Scientist: This site is mostly helical and crowded with arginines, with leucine, isoleucine and tyrosine among them. How does an antibody accommodate both the charge and the nonpolar surface? The target is a DUF3263 domain-containing protein from Microbacteriaceae.

Target sequence: MHVAQPSAKAAHDDLTELEAALLEFEELHPAHSLAKADALRDRFGMSPARYYQTLGILIESSAALRAHPLLVGRLRRTRDERRLRRRGDGSRATQ

Starting antibody Fv: VH: DVQLVESGGGLVQPGGSRKLSCAASGFTFSSYEMHWVRQAPEKGLEWVAYISKDGSQKYYADTVKGRFTISRDNPKNTLFLQMTSLRSEDTAMYYCAREQEGGLGMTGIFDVWGAGTTVTVSS VL: DIQLTQSPASLAVSLGQRVTISCRASESLTLSGLSSLQWYQQKPGQPPKLLIYAASLLQSGVPARFSGSGSGTDFSLNIHPVEEDDIAMYFCQQSQKDPFTFGGGTKLEIK

Backbone model:
């Protein structure tokens, strides 16, 4: 189930080629670093700022969840944990 | 192009009231969370208040809780700070600030600031 | 509240030199490899200007001679080479936890 399913990557209704490549890139380079920033520029012509904003939108799609269920699930949990930590009292968790 | 312009500052006596405005232009105001941040020489930069995109959530620094009210009028692209029971400690330059989302839950990034408006509380 | 301690409080350097400004947090700002730490520049009579967010991500339009590094509780802003336009105050700011807090600032002057 966690294996990228070929039909989702080949299916145009799901992810674009760029979107699929970004998710595969995140699978391989989860930690931010100077090397990751250089790779984003060299491979995608993309600043890290644009990358993380794009990735943040992308993980909301059902196509991304179908193609990379463990990665997308993990990124959504990290997003939620950052939002919870911001408040420091857990009040956002009840929304 | 993107701009925030504060107004409504000035001299006020202790215990007085003042309402600050922040006019936004060059971006979709209702798509951004907004903040007030103030700066006084002896206290530096201090976050004051937050308001969500639709105005339904508001949070305040302990130093102003119960005295200040943040609000927004999205059709008019305007942010407000109603200040009451003003103290000498409230003397500062007041900035409105736009929050940028950084993706993956990264927030609290102030990417656009107004030029500020000064509130001076003195007897 | 998370306290941010900047050092030095002020410094003066020659044009073309490297400047390193330190920011230390009272608790970790890092989650999943990204840190909720920003750097701002403030010139006299102006509002703060965002330089760096998430410890190391350069804001659009900011020259590459500015860079940020660090994780956990220890962070740095680096300026190399220093130019005359860099005369300013520099502030770190955390957004890990409410209330957001700022460092006390570092004044940069050119000799």
């Amino acid at each position: 189930m966690h294996v990228a399913q070929p039909s989702a990557k080949a299916a145009h209704d799901d992810l674009t080629e760029l979107e699929a490549a970004l998710l595969e890139f995140e699978e391989l380079h989860p930690a931010h670093s100077l090397a990751k920033a250089d790779a984003l520029r060299d491979r995608f012509g993309m600043s890290p700022a644009r990358y993380y904003q794009t990735l943040g939108i992308l993980i909301e799609s059902s196509a991304a969840l179908r193609a990379h269920p463990l990665l997308v699930g993990r990124l959504r949990r990290t997003r939620d944990e950052r939002r919870l930590r911001r408040r420091g009292d857990g009040s956002r968790a009840t929304q | 192009d993107v701009q925030l312009v504060e107004s409504g500052g000035g001299l006020v006596q202790p215990g007085g009231s003042r309402k600050l405005s922040c006019a936004a232009s060059g971006f979709t105001f209702s798509s951004y969370e907004m903040h007030w941040v103030r700066q006084a020489p002896e206290k530096g930069l201090e976050w004051v208040a937050y308001i969500s995109k639709d105005g339904s959530q508001k949070y305040y620094a302990d130093t102003v809780k119960g005295r200040f009210t943040i609000s927004r009028d999205n059709p008019k692209n305007t942010l407000f700070l109603q200040m009451t029971s003003l103290r000498s400690e409230d003397t500062a330059m007041y900035y409105c600030a736009r929050e940028q989302e950084g993706g993956l839950g990264m927030t609290g990034i102030f990417d656009v600031w107004g030029a500020g408006t000064t509130v001076t509380v003195s007897s | 509240d998370i306290q941010l301690t900047q050092s030095p409080a002020s410094l003066a350097v020659s044009l073309g030199q490297r400047v390193t400004i330190s920011c230390r947090a009272s608790e970790s700002l890092t989650l999943s490899g990204l840190s909720s730490l920003q750097w701002y520049q403030q010139k006299p009579g102006q509002p703060p200007k965002l330089l760096i967010y998430a410890a190391s991500l350069l804001q659009s339009g900011v020259p590459a001679r500015f860079s940020g590094s660090g994780s956990g509780t220890d962070f740095s802003l680096n300026i190399h080479p220093v130019e005359e336009d860099d005369i300013a105050m520099y502030f770190c700011q955390q957004s890990q936890k409410d209330p957001f807090t700022f460092g006390g600032g570092t004044k940069l002057e050119i000799k």

Colleague: The structures and binding effects are all computed, so they may be mistaken. Numbering is sequential along each chain. HC and LC mark the antibody's heavy and light chains, and unmarked residues are the target's.

Scientist: The first candidate changes LC Ser95 to Asn and LC Gln96 to Tyr. The serine has no steady contact, while the glutamine's backbone hydrogen-bonds to that of Arg86.

Colleague: The modelled interaction gets much weaker, and the starting design stays. No reliable pose emerges, so the contacts offer no explanation.

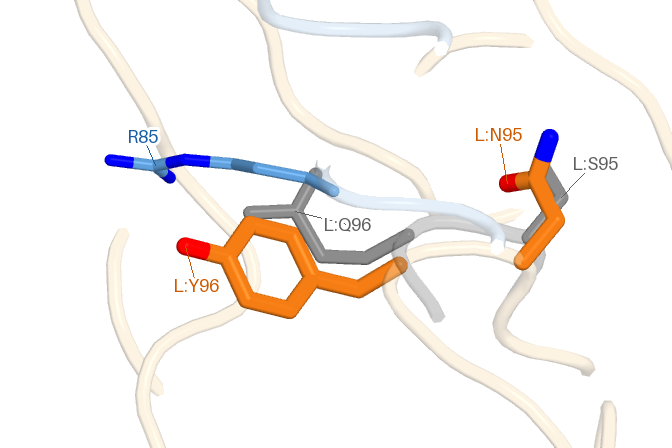
LC Gln96 to Tyr and LC Ser95 to Asn overlaid near Arg85, with old side chains gray, new ones orange and target residues blue. In every panel, a dashed line is a polar contact in that particular model; the discussion ignores those that don't recur across predictions.

Scientist: What about HC Gln100 to Val, HC Gly102 to Leu and LC Gly33 to Ser? The old residues only graze the target: Gln53, Tyr52 and Gln53, and His32, respectively.

Colleague: Together they strengthen the modelled interaction and become the best design so far. The pose shifts. HC Leu102 lies against Ala49 and Tyr52 and makes a backbone hydrogen bond with Gln53. LC Ser33 meets Ala31 and hydrogen-bonds to the backbone of Pro30 and His32, while HC Val100 has no lasting contact. Filling space beside the former glycines plausibly helps, though no edit is isolated.

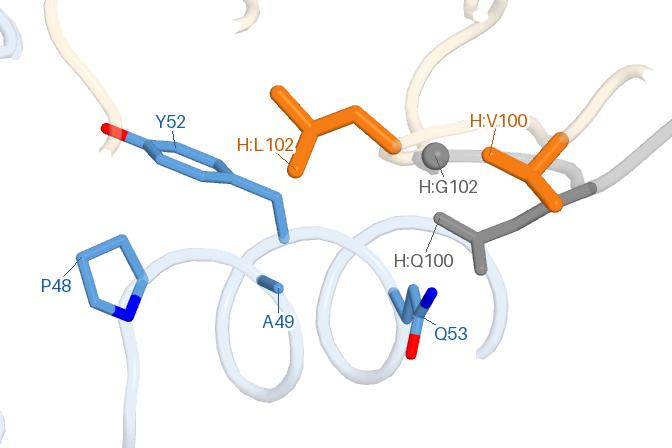
HC Gly102 to Leu and HC Gln100 to Val, with Ala49, Tyr52 and Gln53.

Scientist: Take LC Leu31 to Glu. The leucine rests on Thr78 and Glu81, and its backbone hydrogen-bonds to Arg82.

Colleague: The modelled interaction weakens, so leucine stays. Glutamate keeps the backbone bond and forms a salt bridge with Arg85, but sits near Glu81. Repulsion and lost packing probably outweigh the new bridge.

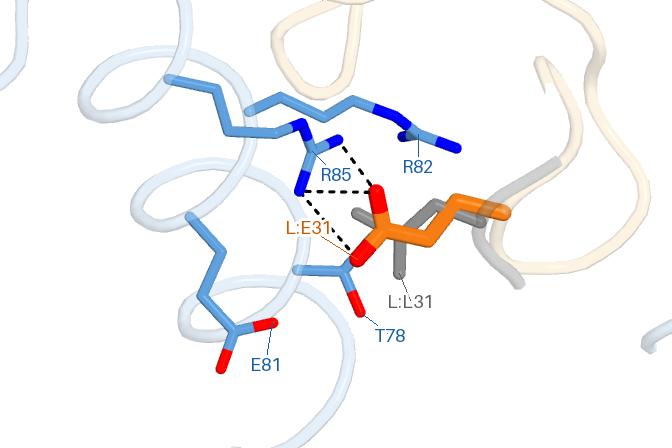
LC Leu31 to Glu, with Thr78, Glu81, Arg82 and Arg85.

Scientist: And LC Leu31 to Lys, with HC Tyr50 to Gln and HC Leu102 to Val? That tyrosine skims Arg86, and the leucines make the contacts just described.

Colleague: This candidate is dropped, with a much weaker modelled interaction. HC Gln50 hydrogen-bonds to Arg86 and Arg87, but HC Val102 keeps only Tyr52, and LC Lys31 approaches the positive Arg85. With opposite charges flanking LC position 31, either charge there may meet repulsion.

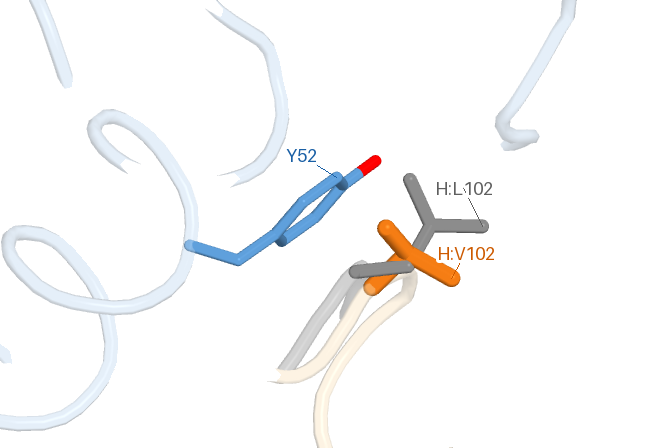
HC Leu102 to Val, overlaid beside Tyr52.

Scientist: How does HC Met106 to Leu fare? The methionine lies along Arg82.

Colleague: It gives a stronger modelled interaction and joins the best design so far. Leucine only brushes Arg82, while LC Ser33 gains packing against His32. The contacts don't really explain the gain, though a less flexible side chain might steady the loop.

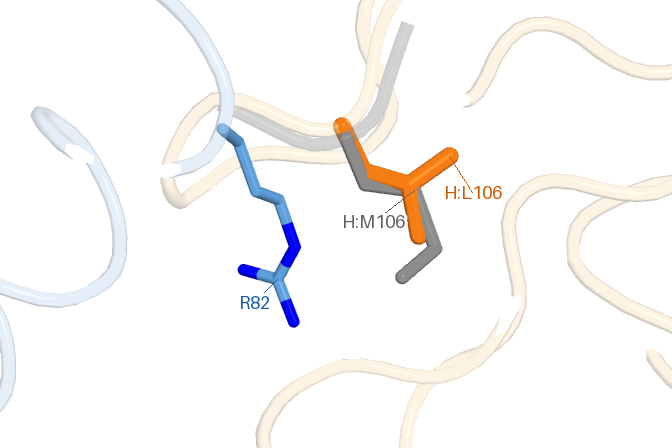
HC Met106 to Leu, with Arg82.

Scientist: Consider HC Glu101 to Asp, HC Leu102 to Ile and LC Asp98 to Tyr. The acids pair with Arg83 and Arg86, respectively, and the leucine contacts Ala49, Tyr52 and Gln53.

Colleague: The modelled interaction is essentially unchanged, and the edits aren't kept. Both salt bridges go, and HC Ile102 retains only the Gln53 backbone bond. However, LC Tyr98 packs against and hydrogen-bonds to Arg86, which also gains a bridge to HC Glu33. Gains and losses may cancel.

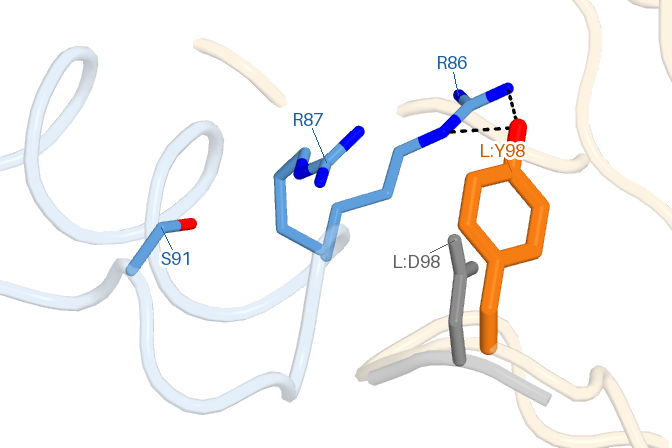
LC Asp98 to Tyr, with Arg86, Arg87 and Ser91.

Scientist: Suppose we change LC Leu34 to Val and LC Leu57 to Val. The first touches His32 and Tyr52, the second Pro48.

Colleague: The modelled interaction becomes far weaker, so both leucines remain. LC Val34 meets Arg82 instead, LC Val57 touches His32 and Pro48, and LC Ser33 loses its hold on His32. Shorter side chains seem to fit this corner poorly, but either edit could be responsible.

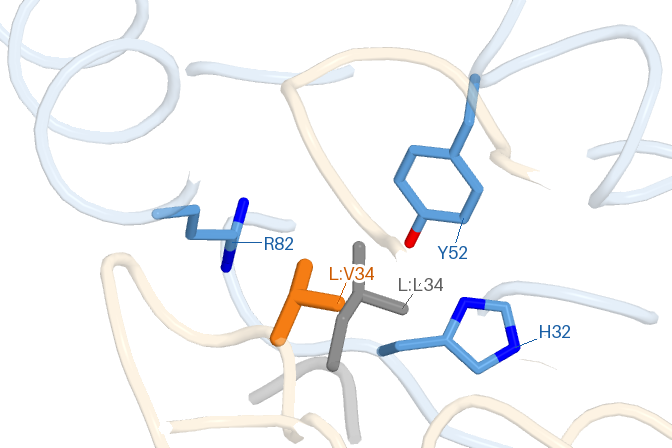
LC Leu34 to Val, with His32, Tyr52 and Arg82.

Scientist: What happens with HC Leu106 to Asp and HC Gly108 to Trp? The old residues lightly touch Arg82 and Arg86, respectively.

Colleague: A large weakening of the modelled interaction rules the pair out. Aspartate bridges to Arg82, and tryptophan lies against Arg83 and Arg86. But the pose moves, breaking the backbone bonds from HC Leu102 to Gln53 and HC Leu104 to Arg82. The new contacts apparently cost the loop its seating.

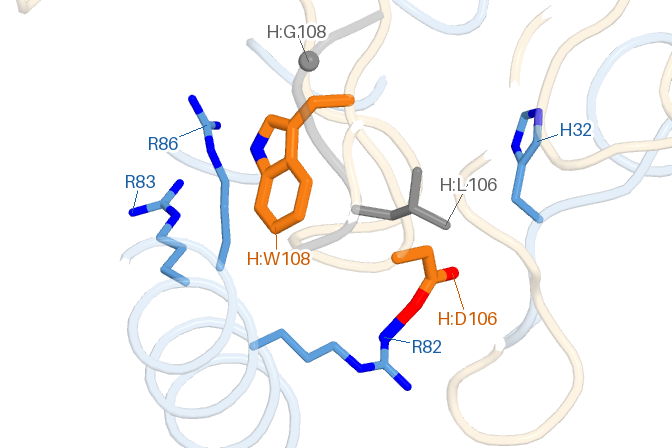
HC Gly108 to Trp and HC Leu106 to Asp, overlaid near Arg82, Arg83 and Arg86.

Scientist: Another candidate has HC Leu104 to Arg and LC Ser33 to Arg. The leucine nestles among Leu55, Gly56, Ile59 and Leu75, and the serine contacts Ala31 and His32.

Colleague: Neither is kept, as the modelled interaction is much weaker. There is no dependable pose, but putting charge into a nonpolar patch, on an already positive target, is probably costly.

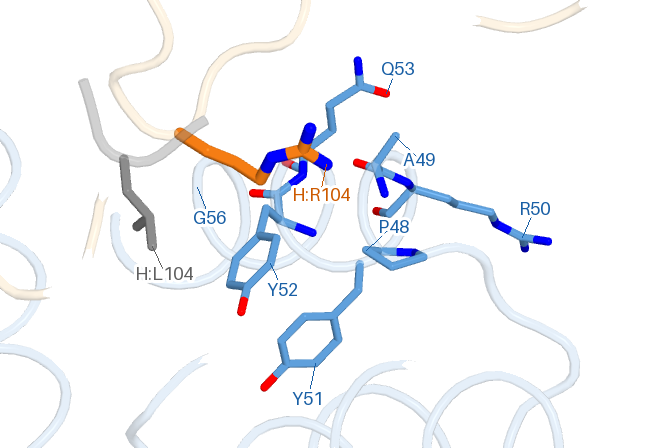
HC Leu104 to Arg, overlaid near Tyr52, Gln53 and Gly56.

Scientist: How about HC Tyr59 to Thr, LC Leu57 to Tyr and LC Ser95 to Arg? HC Tyr59 covers Ser91 and Arg92, LC Leu57 meets Pro48, and LC Ser95 grazes Arg86.

Colleague: The modelled interaction weakens sharply, and the set is discarded. The pose is too uncertain to assign a cause, although another arginine near Arg86 could be repelled.

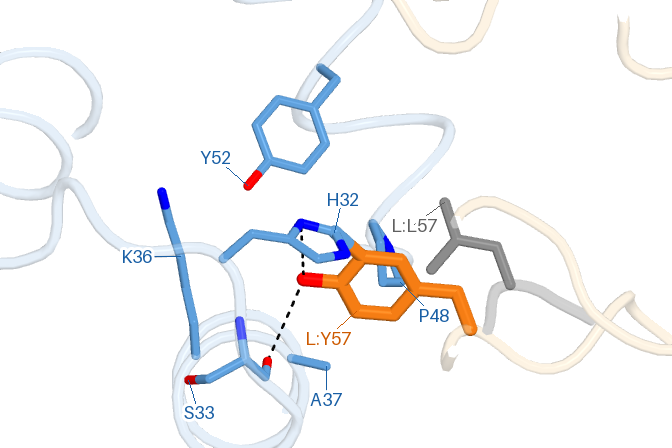
LC Leu57 to Tyr, with His32, Pro48 and Tyr52.

Scientist: What does HC Leu102 to Phe do alone? Leucine has its Ala49 and Tyr52 packing and the Gln53 backbone bond.

Colleague: It leaves the modelled interaction far weaker, so leucine stays. The ring still touches Ala49 and Tyr52, but the backbone bond disappears. Its bulk may hold the loop away from the helix.

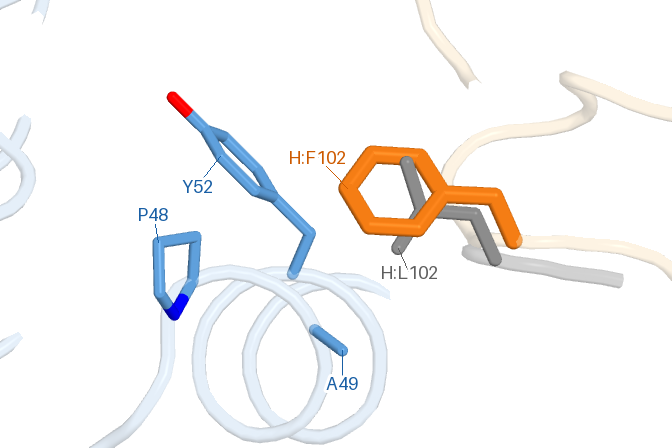
HC Leu102 to Phe, with Pro48, Ala49 and Tyr52.

Scientist: Take LC Tyr53 to Ile with LC Gln96 to Glu. The framework tyrosine rests on Ala49, and the glutamine brushes Arg82, Arg85 and Arg86.

Colleague: The modelled interaction gets stronger, making this the best design so far. LC Ile53 has no steady contact, while LC Glu96 forms a salt bridge with Arg85 and a backbone bond with Arg86. HC Leu106 also settles against Arg82. An acid reaching Arg85 without displacing a packed leucine is a plausible explanation, though the edits aren't separated.

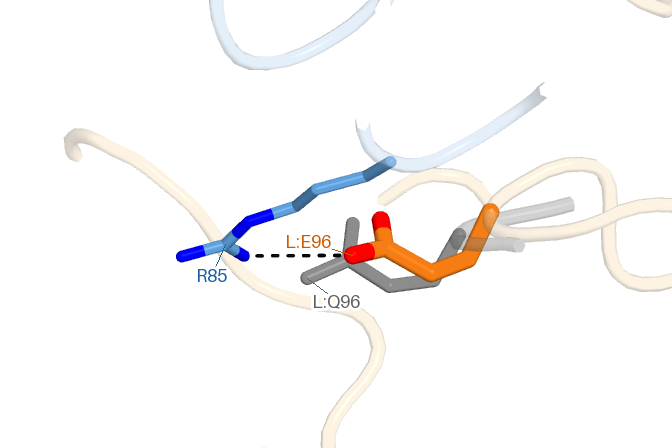
LC Gln96 to Glu, with Arg85.

Scientist: And LC Ser32 to Asn with LC Phe100 to Trp? The serine skims Thr78 and Arg82, and the phenylalanine lies against Arg86.

Colleague: Here the modelled interaction is weaker, and both are left out. Asparagine packs against Thr78 and tryptophan still meets Arg86, so the contacts don't explain the decline.

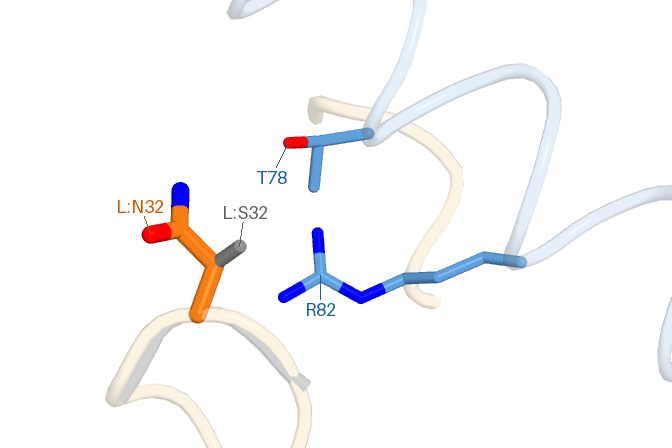
LC Ser32 to Asn, with Thr78 and Arg82.

Scientist: What about HC Thr107 to Ile? The threonine hydrogen-bonds to Arg86.

Colleague: Threonine stays, because the modelled interaction gets much weaker. Isoleucine touches Arg86 without that bond, and the pose shifts, costing HC Leu106 its packing against Arg82. The hydroxyl probably helps position the loop.

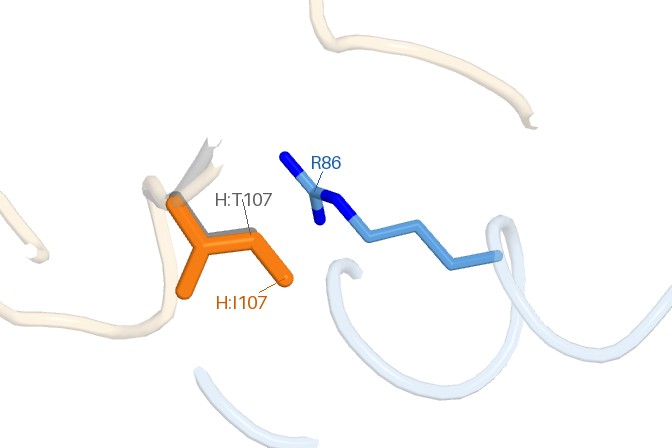
HC Thr107 to Ile, with Arg86.

Scientist: Consider HC Gly105 to Trp and LC Ser56 to Asn. The glycine just reaches Arg79, Arg82 and Arg83, and the serine grazes His32.

Colleague: The modelled interaction comes out far weaker, and neither edit carries forward. Tryptophan lies against those arginines and asparagine hydrogen-bonds to His32. Yet HC Glu101 loses its Arg83 bridge and HC Leu104 leaves Ile59, suggesting that the ring may crowd the loop.

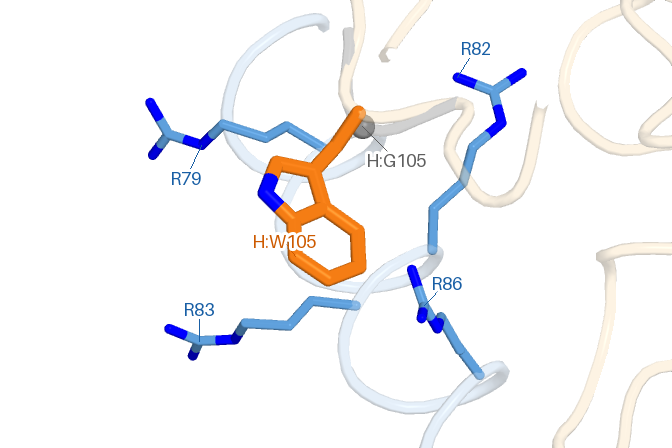
HC Gly105 to Trp, with Arg79, Arg82, Arg83 and Arg86.

Scientist: What if HC Gly105 to Trp comes with HC Leu102 to Tyr and LC Ser56 to Tyr? These replace the same light contacts, plus leucine's hold on Ala49, Tyr52 and Gln53.

Colleague: Again the modelled interaction weakens greatly, and the candidate is dropped. No trustworthy pose appears. Crowding is possible, consistent with the earlier rings at HC positions 102 and 105.

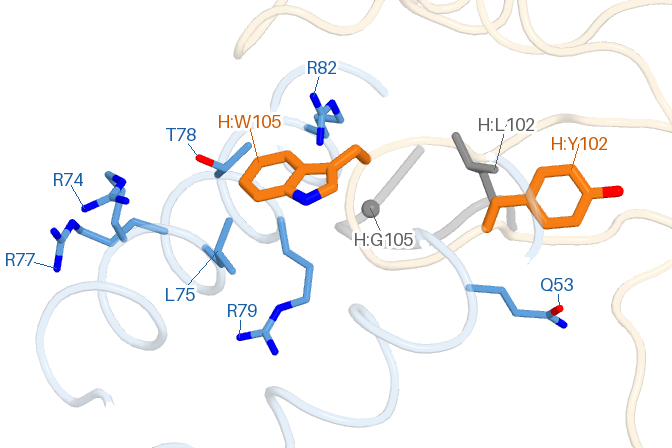
HC Gly105 to Trp and HC Leu102 to Tyr, overlaid near Gln53, Arg79 and Arg82.

Scientist: And HC Leu106 to Asp by itself? The leucine now packs against Arg82.

Colleague: The modelled interaction is much weaker, so leucine remains. No pose is reliable. Both candidates with this aspartate fare poorly, suggesting that the position suits a nonpolar group despite the nearby charge.

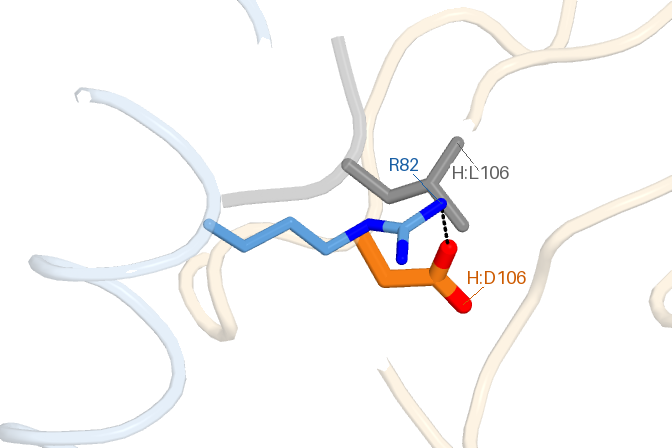
HC Leu106 to Asp, with Arg82.

Scientist: Which design is best overall?

Colleague: The one carrying HC Gln100 to Val, HC Gly102 to Leu, HC Met106 to Leu, LC Gly33 to Ser, LC Tyr53 to Ile and LC Gln96 to Glu. Its modelled interaction is far stronger than the starting design's, with a confidently predicted interface.

Final sequence: VH: DVQLVESGGGLVQPGGSRKLSCAASGFTFSSYEMHWVRQAPEKGLEWVAYISKDGSQKYYADTVKGRFTISRDNPKNTLFLQMTSLRSEDTAMYYCAREVELGLGLTGIFDVWGAGTTVTVSS VL: DIQLTQSPASLAVSLGQRVTISCRASESLTLSSLSSLQWYQQKPGQPPKLLIIAASLLQSGVPARFSGSGSGTDFSLNIHPVEEDDIAMYFCQQSEKDPFTFGGGTKLEIK

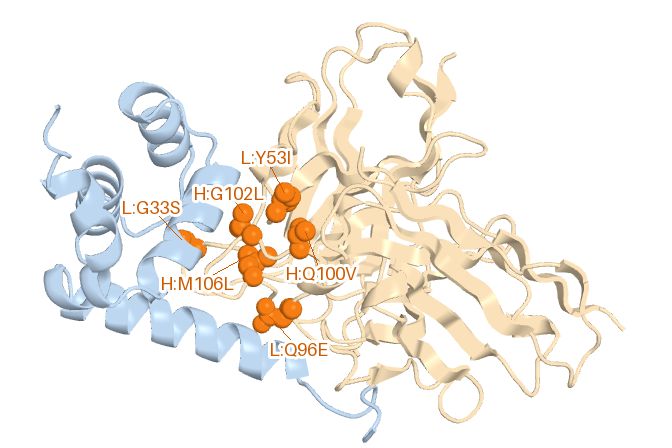
The final complex, with target pale blue, antibody pale orange and changed side chains as orange spheres.

Scientist: So what does this target want from a binder?

Colleague: The predictions favor acids placed where they reach arginines: HC Glu99 and LC Asp98 at Arg86, HC Glu101 at Arg83, and LC Glu96 at Arg85, though some bridges appear replaceable. Arg86 also takes a hydrogen bond from HC Thr107 and packing from LC Phe100.

Elsewhere they favor leucine-sized nonpolar side chains: HC Leu102 on Ala49 and Tyr52, HC Leu104 on Ile59 and Leu75, HC Leu106 on Arg82, and LC Leu31 between Glu81 and Arg85. Around His32, they favor LC Leu34, LC Leu57 and the small, polar LC Ser33.

They disfavor added positive charge, acids replacing packed leucines, and large rings at HC positions 102, 105 and 108, although several of these appear only in combination. A new contact is predicted to be a poor trade when it costs the heavy-chain loop its backbone bonds to Gln53 and Arg82.